# Editing a minibinder against an IrrE N-terminal-like domain

The target was an IrrE N-terminal-like domain-containing protein from Limosilactobacillus.

Target sequence: MDVHNIVKQLNISVHYIDMEKPGYATISADKQLKFVFVSNRYPARVQKVTLIHELEHIAKQSGQTALYNATVSARLKMESEINRCVVYELVDDYIKHTGIEPENINYVDFMQLNYISSDYELVVKKTIKNYK

Starting binder, the first baseline: SLKEKIRKLAQKILEESGGGEQTEEEIEEILEKLREDIQEIASGASESEQEFLVELFKVIIVAMEEVGKISVKTIVEILESAVDKFQ

The two are predicted to dock like this:
């Protein structure tokens, strides 16, 4: 099940907006209105990670076990796509979109925002340190 | 119907904005007019319709609070997304 279908089955409205937080979600008291806001200030991968993260929370809180499992599967798939070359691209994209100086990047936050497993911690740290 | 009235709110906001960028003050004015229009629609609506409209306005206000500066485009998109959500 892809992310688009999870959004549809949870009946969520997704909006990409200019904001500082990577994401924000809200559900009305009657649960008829479910909104996810994703910041367009971040690279495409971060935006996708952010959406999956918010869907996971909504599915879990709604007791929607099948949809929750689908969000977990989507996260694991994205984690499996990481390799050394992808890490280099993700560091470059992050710096260019956010403008954060390499020396100021919190590598733990960066890895969480990109669904990068801890197996790549040393590669991430080295890539950031050696950034042009 | 409630759906048609919500569509008209979105259209009114879009037309009155002129399609350009708005200052924070202009957005606040748009939101105040929206609140008044929603109250007018709610005055003739069922209890469930009134509750839906209140929650819809809250979504817009919460979004503005979290973002700090919400655009007319975002307000219109929220309203349009809501059109088919009322049960």
């Amino acid at each position: 099940m892809d992310v688009h279908n999870i959004v549809k089955q949870l009946n969520i409205s997704v909006h990409y907006i200019d904001m500082e937080k990577p994401g924000y979600a809200t559900i009305s008291a009657d649960k008829q209105l479910k909104f996810v806001f994703v910041s367009n200030r971040y690279p495409a991968r971060v935006q996708k990670v952010t959406l999956i993260h918010e869907l996971e929370h909504i599915a879990k809180q709604s007791g929607q076990t099948a949809l929750y499992n689908a969000t977990v599967s989507a996260r694991l798939k994205m984690e499996s796509e990481i390799n050394r070359c992808v890490v280099y691209e993700l560091v470059d994209d992050y710096i260019k979109h956010t403008g954060i100086e390499p020396e100021n990047i919190n590598y733990v936050d960066f890895m969480q925002l990109n669904y990068i497993s801890s197996d790549y911690e040393l590669v991430v740290k080295k890539t950031i340190k050696n950034y042009k | 119907s409630l759906k048609e009235k919500i569509r008209k709110l979105a259209q009114k906001i879009l037309e009155e904005s002129g399609g350009g960028e708005q200052t924070e003050e202009e957005i606040e004015e748009i939101l105040e007019k929206l609140r008044e229009d929603i109250q007018e629609i709610a005055s003739g609506a069922s209890e469930s319709e009134q509750e839906f409209l209140v929650e819809l306005f809250k979504v817009i206000i919460v979004a503005m609070e979290e973002v700090g500066k919400i655009s007319v485009k975002t307000i219109v998109e929220i309203l349009e997304s809501a059109v088919d959500k009322f049960q």

All structures and changes in binding described here were computed, not measured.

## 1. Phe52Leu and Lys85Ile

Predicted binding after Phe52Leu and Lys85Ile was greatly reduced. In the baseline, Phe52 of helix 3 lay against the target's Gln32 and Leu33, while the loop residue Lys85 touched Leu33 and hydrogen-bonded to the target's Asn11. Leucine offers less surface, and isoleucine cannot make that bond. The mutant could not be placed reliably, so both explanations remained inferences.

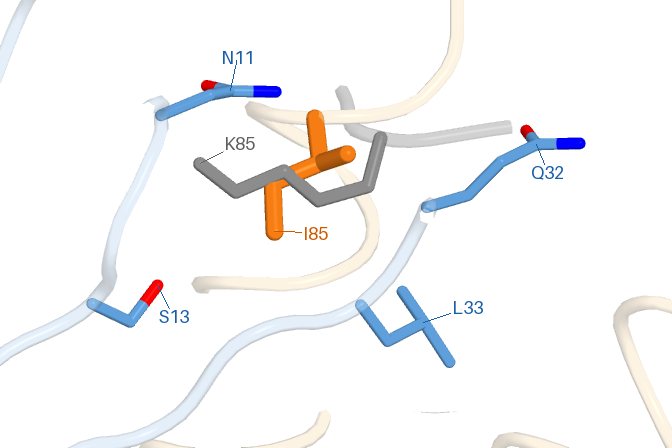
Lys85Ile near target Asn11, Gln32 and Leu33, with the old side chain gray, the new one orange and target residues blue. Here and below, any dashes link polar atoms that lie close in one sampled model; a bond that most other predictions lack is treated as absent in the text.

## 2. Phe86Tyr

Expected affinity with Phe86Tyr was compromised. Either ring at this loop position only grazed the target's Gln32, but the binder's neighboring Lys85 lost contact with the target's Leu33. The added hydroxyl may therefore have acted indirectly, by shifting the binder's tail.

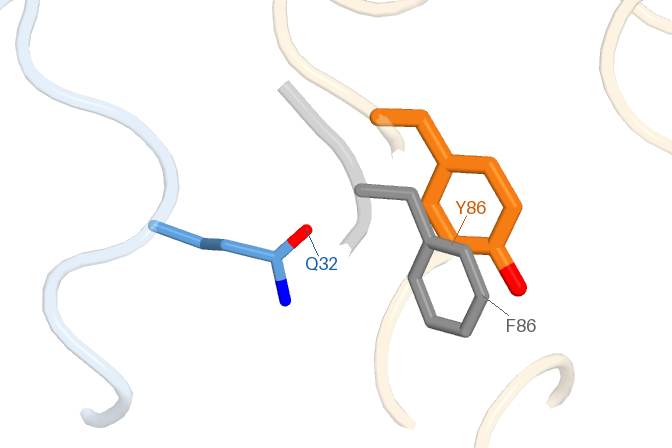
Phe86Tyr beside target Gln32.

## 3. Thr74Phe and Ser81Met

The predicted affinity of the Thr74Phe/Ser81Met mutant decreased. Both edits enlarged helix 4 side chains facing the target's strands. Thr74 had scarcely reached the target's Ile17, whereas phenylalanine covered His15, Ile17 and Phe37. Met81 kept contact with the target's Phe35 and lay against Ser13 and His15, but lacked serine's hydrogen bond to His15. Broader contact apparently did not make up for crowding or the lost bond.

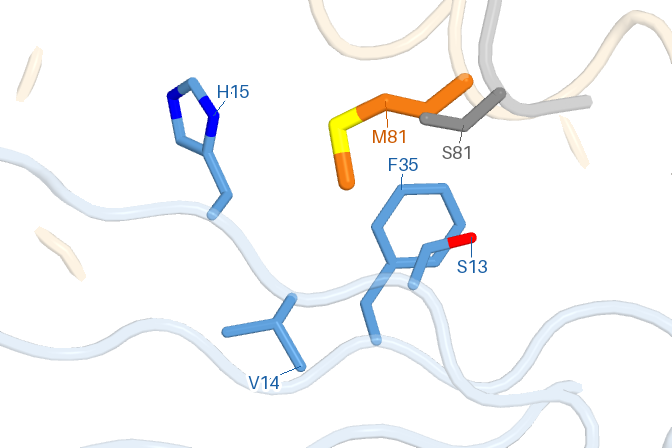
Ser81Met near target Ser13, His15 and Phe35.

## 4. Ala82Phe and Lys85Thr

Once Ala82Phe and Lys85Thr were in the sequence, computed affinity was far lower, and no dependable complex emerged. Ala82, in helix 4, had just brushed the target's Leu33, and a ring there may not have fitted. Threonine may also have been too short to reach the target's Asn11 as lysine had.

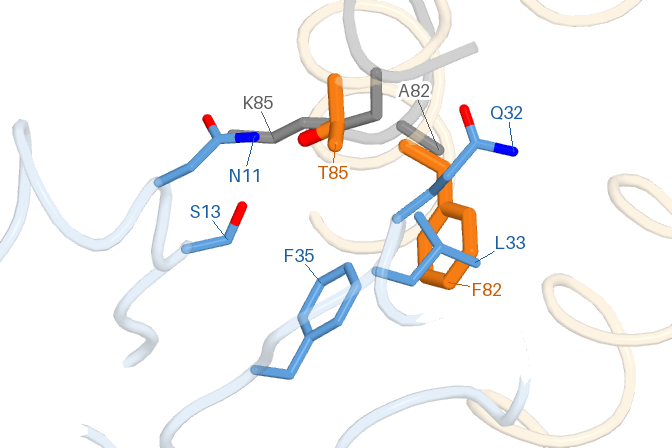
Lys85Thr and Ala82Phe laid onto the baseline pose, near target Asn11, Leu33 and Phe35.

## 5. Glu55Met and Glu66Asp

Modelled binding after Glu55Met and Glu66Asp fell sharply, leaving the binder's position uncertain. Both sites lay in helix 3. Glu55 had touched the target's Ser28 and hydrogen-bonded to the backbone of Ala29, a role that suits methionine poorly. Glu66 had rested on the target's Tyr24 and formed a salt bridge with Lys21. Aspartate kept the charge but perhaps lacked the reach.

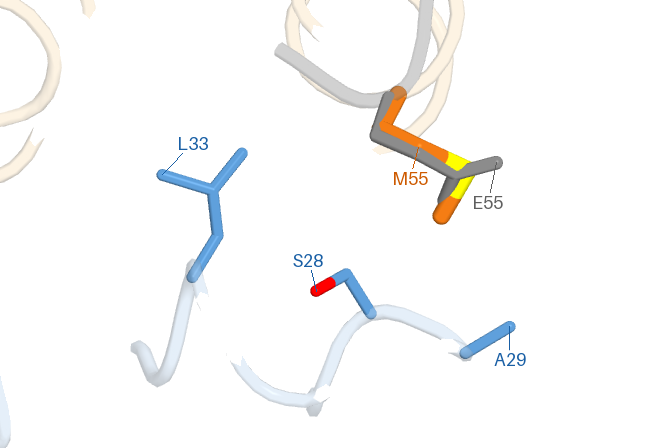
Glu55Met near target Ser28, Ala29 and Leu33.

## 6. Glu77Ser

Predicted affinity with Glu77Ser was essentially unaltered, and the edit was not adopted. Serine hydrogen-bonded to the target's His15 just as glutamate had, suggesting that this helix 4 position needed neither a long side chain nor a negative charge.

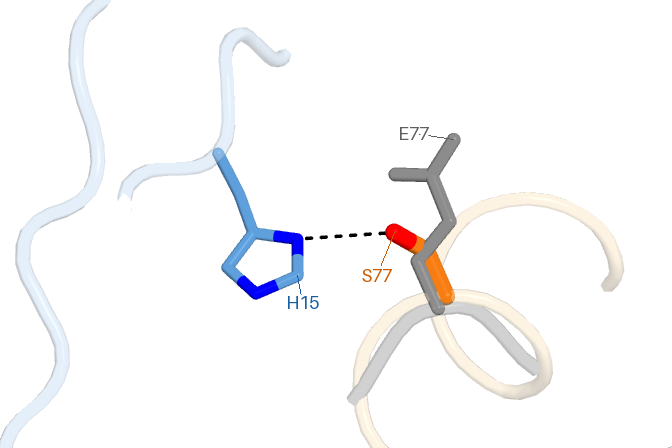
Glu77Ser beside target His15.

## 7. Ser81Gly

The Ser81Gly mutant's computed affinity was roughly maintained, and the baseline stayed in place. Glycine gave up the hydrogen bond to the target's His15 and only skimmed Ser13 and Phe35, while the binder's Glu77 settled against His15. Serine's bond was thus dispensable here, making bulk or the Thr74Phe edit a likelier cause of mutant 3's decline.

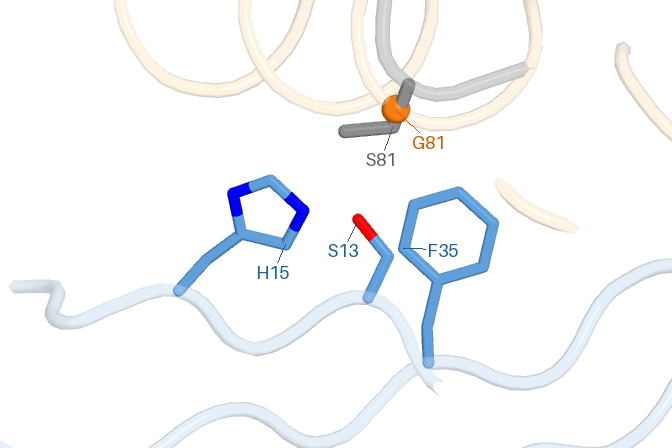
Ser81Gly near target Ser13, His15 and Phe35.

## 8. Glu51Ser and Ile70Phe

With Glu51Ser and Ile70Phe in the sequence, expected affinity was higher, and this mutant became the baseline. Position 51, in helix 3, made no lasting target contact with either residue. Nor had Ile70, in the loop between helices 3 and 4, but phenylalanine there reached the target's Phe37. This aromatic contact was a plausible source of the gain, although the edits were not separated. The gain came even though the binder's Val62 left the target's Tyr24, and Ser81 left His15 and Phe35.

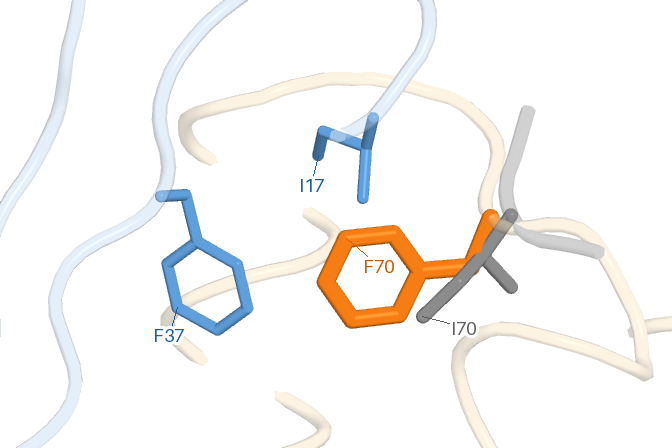
Ile70Phe near target Ile17 and Phe37.

## 9. Glu77Ser and Ile78Val

Predicted binding after Glu77Ser and Ile78Val improved, and both edits were carried forward. Glu77 had by now almost lost touch with the target's His15, and serine restored the hydrogen bond. Val78 kept isoleucine's contacts with the target's Phe35 and Phe37 and added His15. The binder's Ser81 also regained its bond to His15, though Val59 left the target's Leu33. Smaller side chains may have seated helix 4 better. Glu77Ser had been neutral on the earlier baseline, so its share of the gain was unclear.

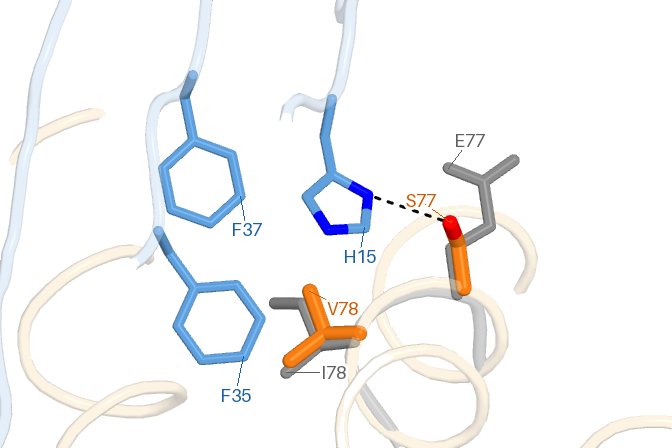
Ile78Val and Glu77Ser near target His15, Phe35 and Phe37.

## 10. Glu55Ala and Ala63Met

Modelled affinity with Glu55Ala and Ala63Met was severely compromised. Ala55 could not bond to the backbone of the target's Ala29. In helix 3, Ala63 had fitted against the target's Tyr24 and Phe37, but methionine retained only Phe37. Although some contacts formed elsewhere, the binder's Phe70 lost Phe37, Val78 lost the target's His15, and Gln87 lost its backbone hydrogen bond to the target's Gln32. The larger residue may have pried the surfaces out of alignment.

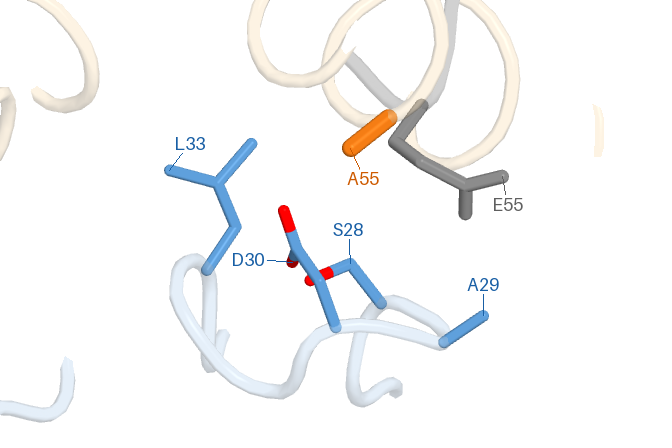
Glu55Ala near target Ser28, Ala29 and Asp30.

## 11. Phe52Leu and Glu55Lys

The Phe52Leu/Glu55Lys mutant's predicted affinity decreased steeply. Leu52 still met the target's Gln32 but no longer Leu33. Lys55 exchanged the contacts with the target's Ser28 and Ala29 for a salt bridge to Asp30, and the binder's Gln87 lost its bond to Gln32. A new charge pair on this target loop seemed a poor substitute for the original fit.

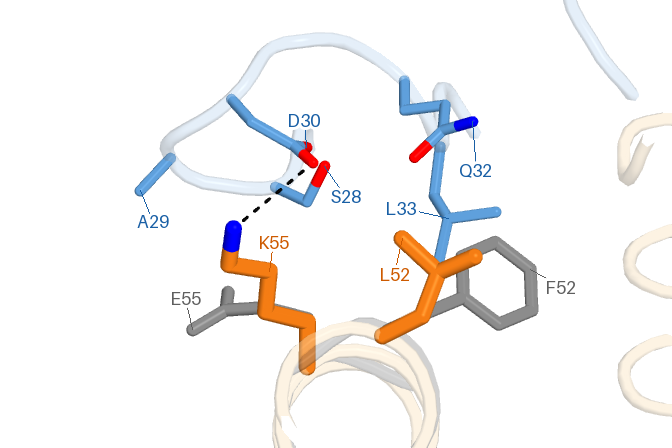
Glu55Lys and Phe52Leu near target Ser28, Asp30, Gln32 and Leu33.

## 12. Glu55Met and Phe86Glu

Once Glu55Met and Phe86Glu were introduced, expected affinity was much lower, with no trustworthy pose. Methionine again removed the group that bonded to the target's Ala29. Phe86 had made only glancing contact with the target's Gln32, so any cost of replacing its ring with a charge may have arisen within the binder.

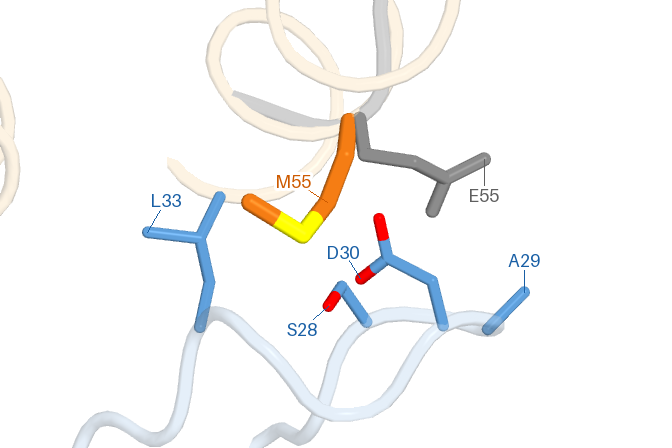
Glu55Met laid onto the baseline pose, near target Ser28, Ala29 and Asp30.

## 13. Glu55Ala and Ser81Thr

Computed binding after Glu55Ala and Ser81Thr was reduced. Ala55 lost the bond to the target's Ala29 and barely reached Ser28 and Leu33. Thr81 lay against the target's Phe35 instead of bonding to His15, while the binder's Val78 lost His15 and Gln87 lost its bond to the target's Gln32. Threonine kept a hydroxyl, but its extra methyl group may have displaced helix 4.

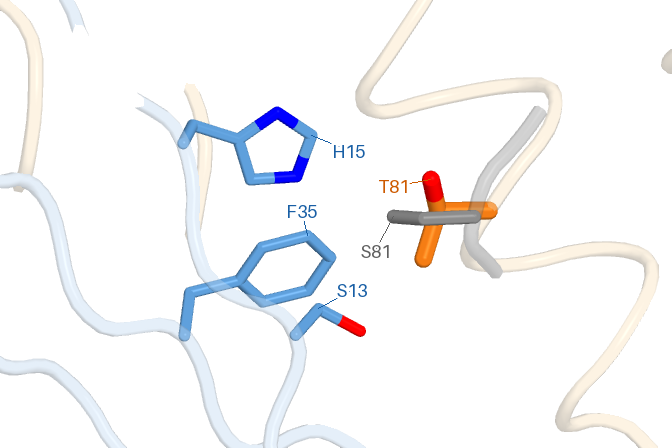
Ser81Thr near target Ser13, His15 and Phe35.

## 14. Thr74Leu and Ser81Val

Predicted affinity with Thr74Leu and Ser81Val was heavily compromised, and the binding geometry was unresolved. In the baseline, Thr74 rested on the target's Ile17 and Ser81 bonded to His15. As in mutant 3, both became larger and nonpolar, again suggesting limited room between helix 4 and the target's strands.

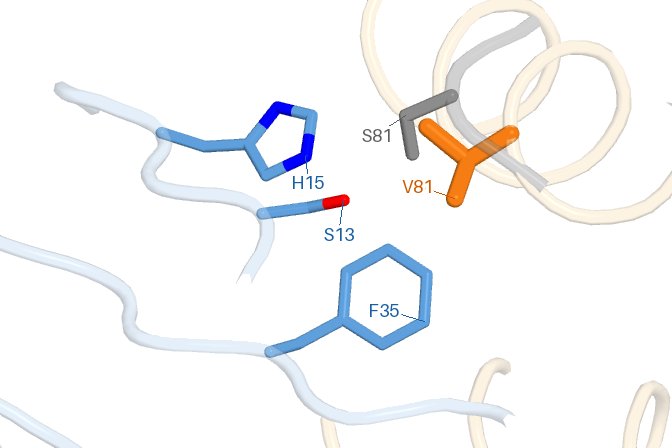
Ser81Val near target Ser13, His15 and Phe35.

## 15. Glu66Asp and Lys85Pro

The Glu66Asp/Lys85Pro mutant's modelled affinity decreased greatly, and its placement was unreliable. Aspartate shortened the side chain that had paired with the target's Lys21. Proline removed the amine that had bonded to the target's Asn11 and would also restrict the binder's backbone. Either edit could have been responsible.

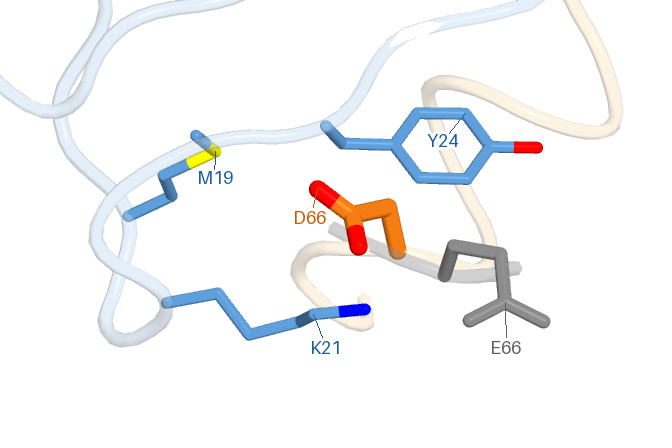
Glu66Asp laid onto the baseline pose, near target Met19, Lys21 and Tyr24.

## 16. Ser77His and Lys85Gln

With Ser77His and Lys85Gln in place, predicted affinity was lower. His77 made only marginal contact with the target's His15, to which serine had bonded, and the binder's Val78 and Ser81 lost their hold on it too. Gln85 stayed against the target's Leu33 and hydrogen-bonded to the backbones of Asn11 and Lys34. Since this long polar residue preserved much of lysine's role, disruption around His15 seemed the likelier cause.

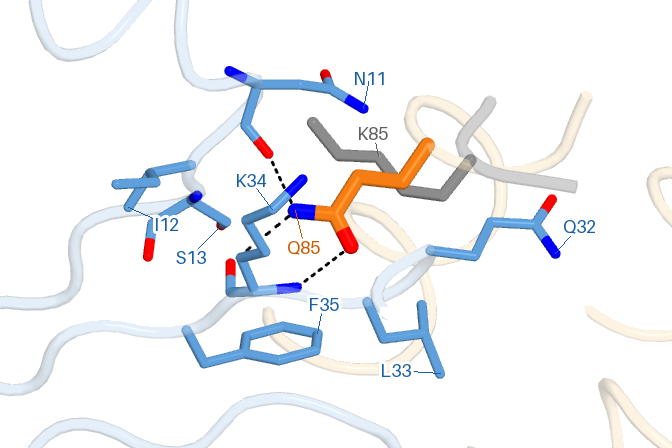
Lys85Gln near target Asn11, Leu33 and Lys34.

## 17. Lys69Leu

Expected binding after Lys69Leu improved, and the mutant became the baseline. Neither residue at this loop position, next to the binder's Phe70, made persistent contact with the target. The contacts therefore did not explain the gain.

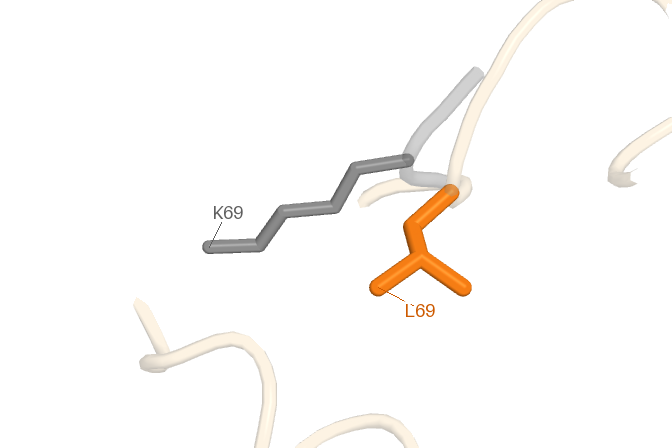
Lys69Leu, with no target residue close enough to be drawn.

## 18. Glu55Ala and Glu66Asn

Computed affinity with Glu55Ala and Glu66Asn was about unaltered, and the baseline was retained. Ala55 again lost the bond to the target's Ala29. Asn66 gave up the salt bridge but made a backbone hydrogen bond with the target's Lys21, and both touched and hydrogen-bonded to Tyr24. Neither glutamate was therefore indispensable, though gains and losses might have cancelled. Asparagine is as short as aspartate, so lost reach alone was an unlikely explanation for mutants 5 and 15.

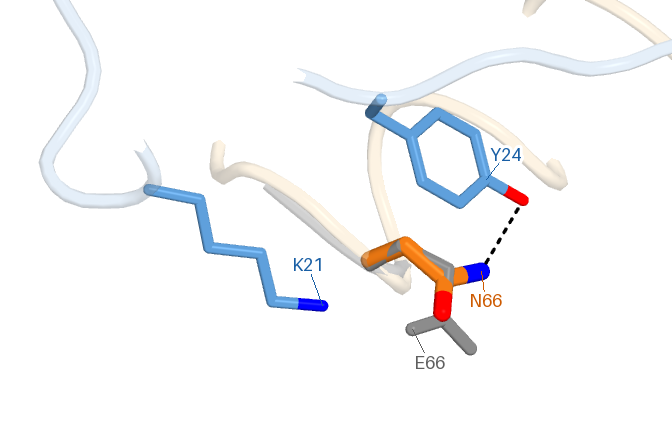
Glu66Asn near target Lys21 and Tyr24.

## 19. Ala63Val and Val78Leu

The Ala63Val/Val78Leu mutant's predicted affinity decreased. Val63, like methionine earlier, kept the target's Phe37 but lost Tyr24. Leu78 touched the same target residues as valine: His15, Phe35 and Phe37. The binder's Val67 gained the target's Ile17, but Thr74 lost it, and Phe70 lost both Ile17 and Phe37. Added bulk around Phe37 may have lifted the binder's loop away.

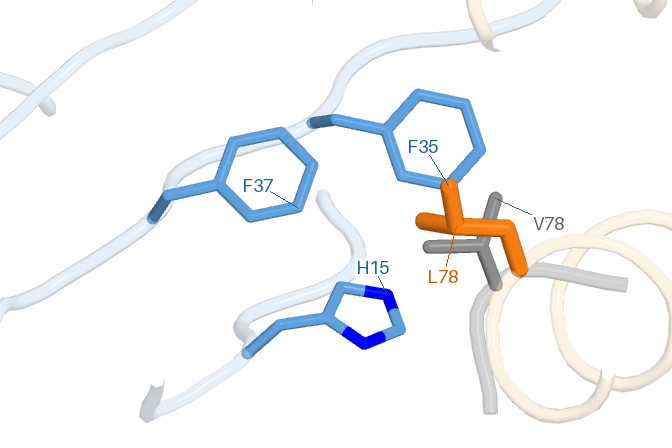
Val78Leu near target His15, Phe35 and Phe37.

## What the target wants from a binder

The best design was mutant 17, which carried Glu51Ser, Lys69Leu, Ile70Phe, Glu77Ser and Ile78Val. It had a confidently modelled interface and was predicted to bind far better than the starting binder.

Final sequence: SLKEKIRKLAQKILEESGGGEQTEEEIEEILEKLREDIQEIASGASESEQSFLVELFKVIIVAMEEVGLFSVKTIVSVLESAVDKFQ

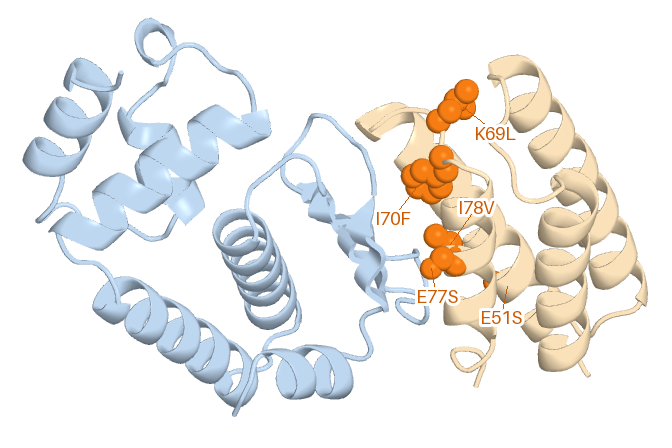
The final complex, with the target pale blue, the binder pale orange and side chains that differ from the start as orange spheres.

The predictions favored small binder side chains against the target's strands: Ala63 on Tyr24 and Phe37, Thr74 on Ile17, Val78 on His15, Phe35 and Phe37, and Ser77 and Ser81 bonding to His15. Mutants that enlarged these positions all fared worse, although each carried a second edit. A large ring was accommodated in the binder's loop, where Phe70 covered the target's Ile17 and Phe37. The neighboring Leu69 helped without steady target contact.

At the target's loops, the predictions favored keeping binder Phe52 against Gln32 and Leu33, and a long polar residue at 85, preferably lysine, reaching Asn11. Glu55 and Glu66 suited the target's Ala29 backbone and Lys21, respectively, though alanine and asparagine were tolerated together. The predictions argued against tyrosine at 86 and, from paired edits only, against methionine or lysine at 55, aspartate at 66, and isoleucine, threonine or proline at 85.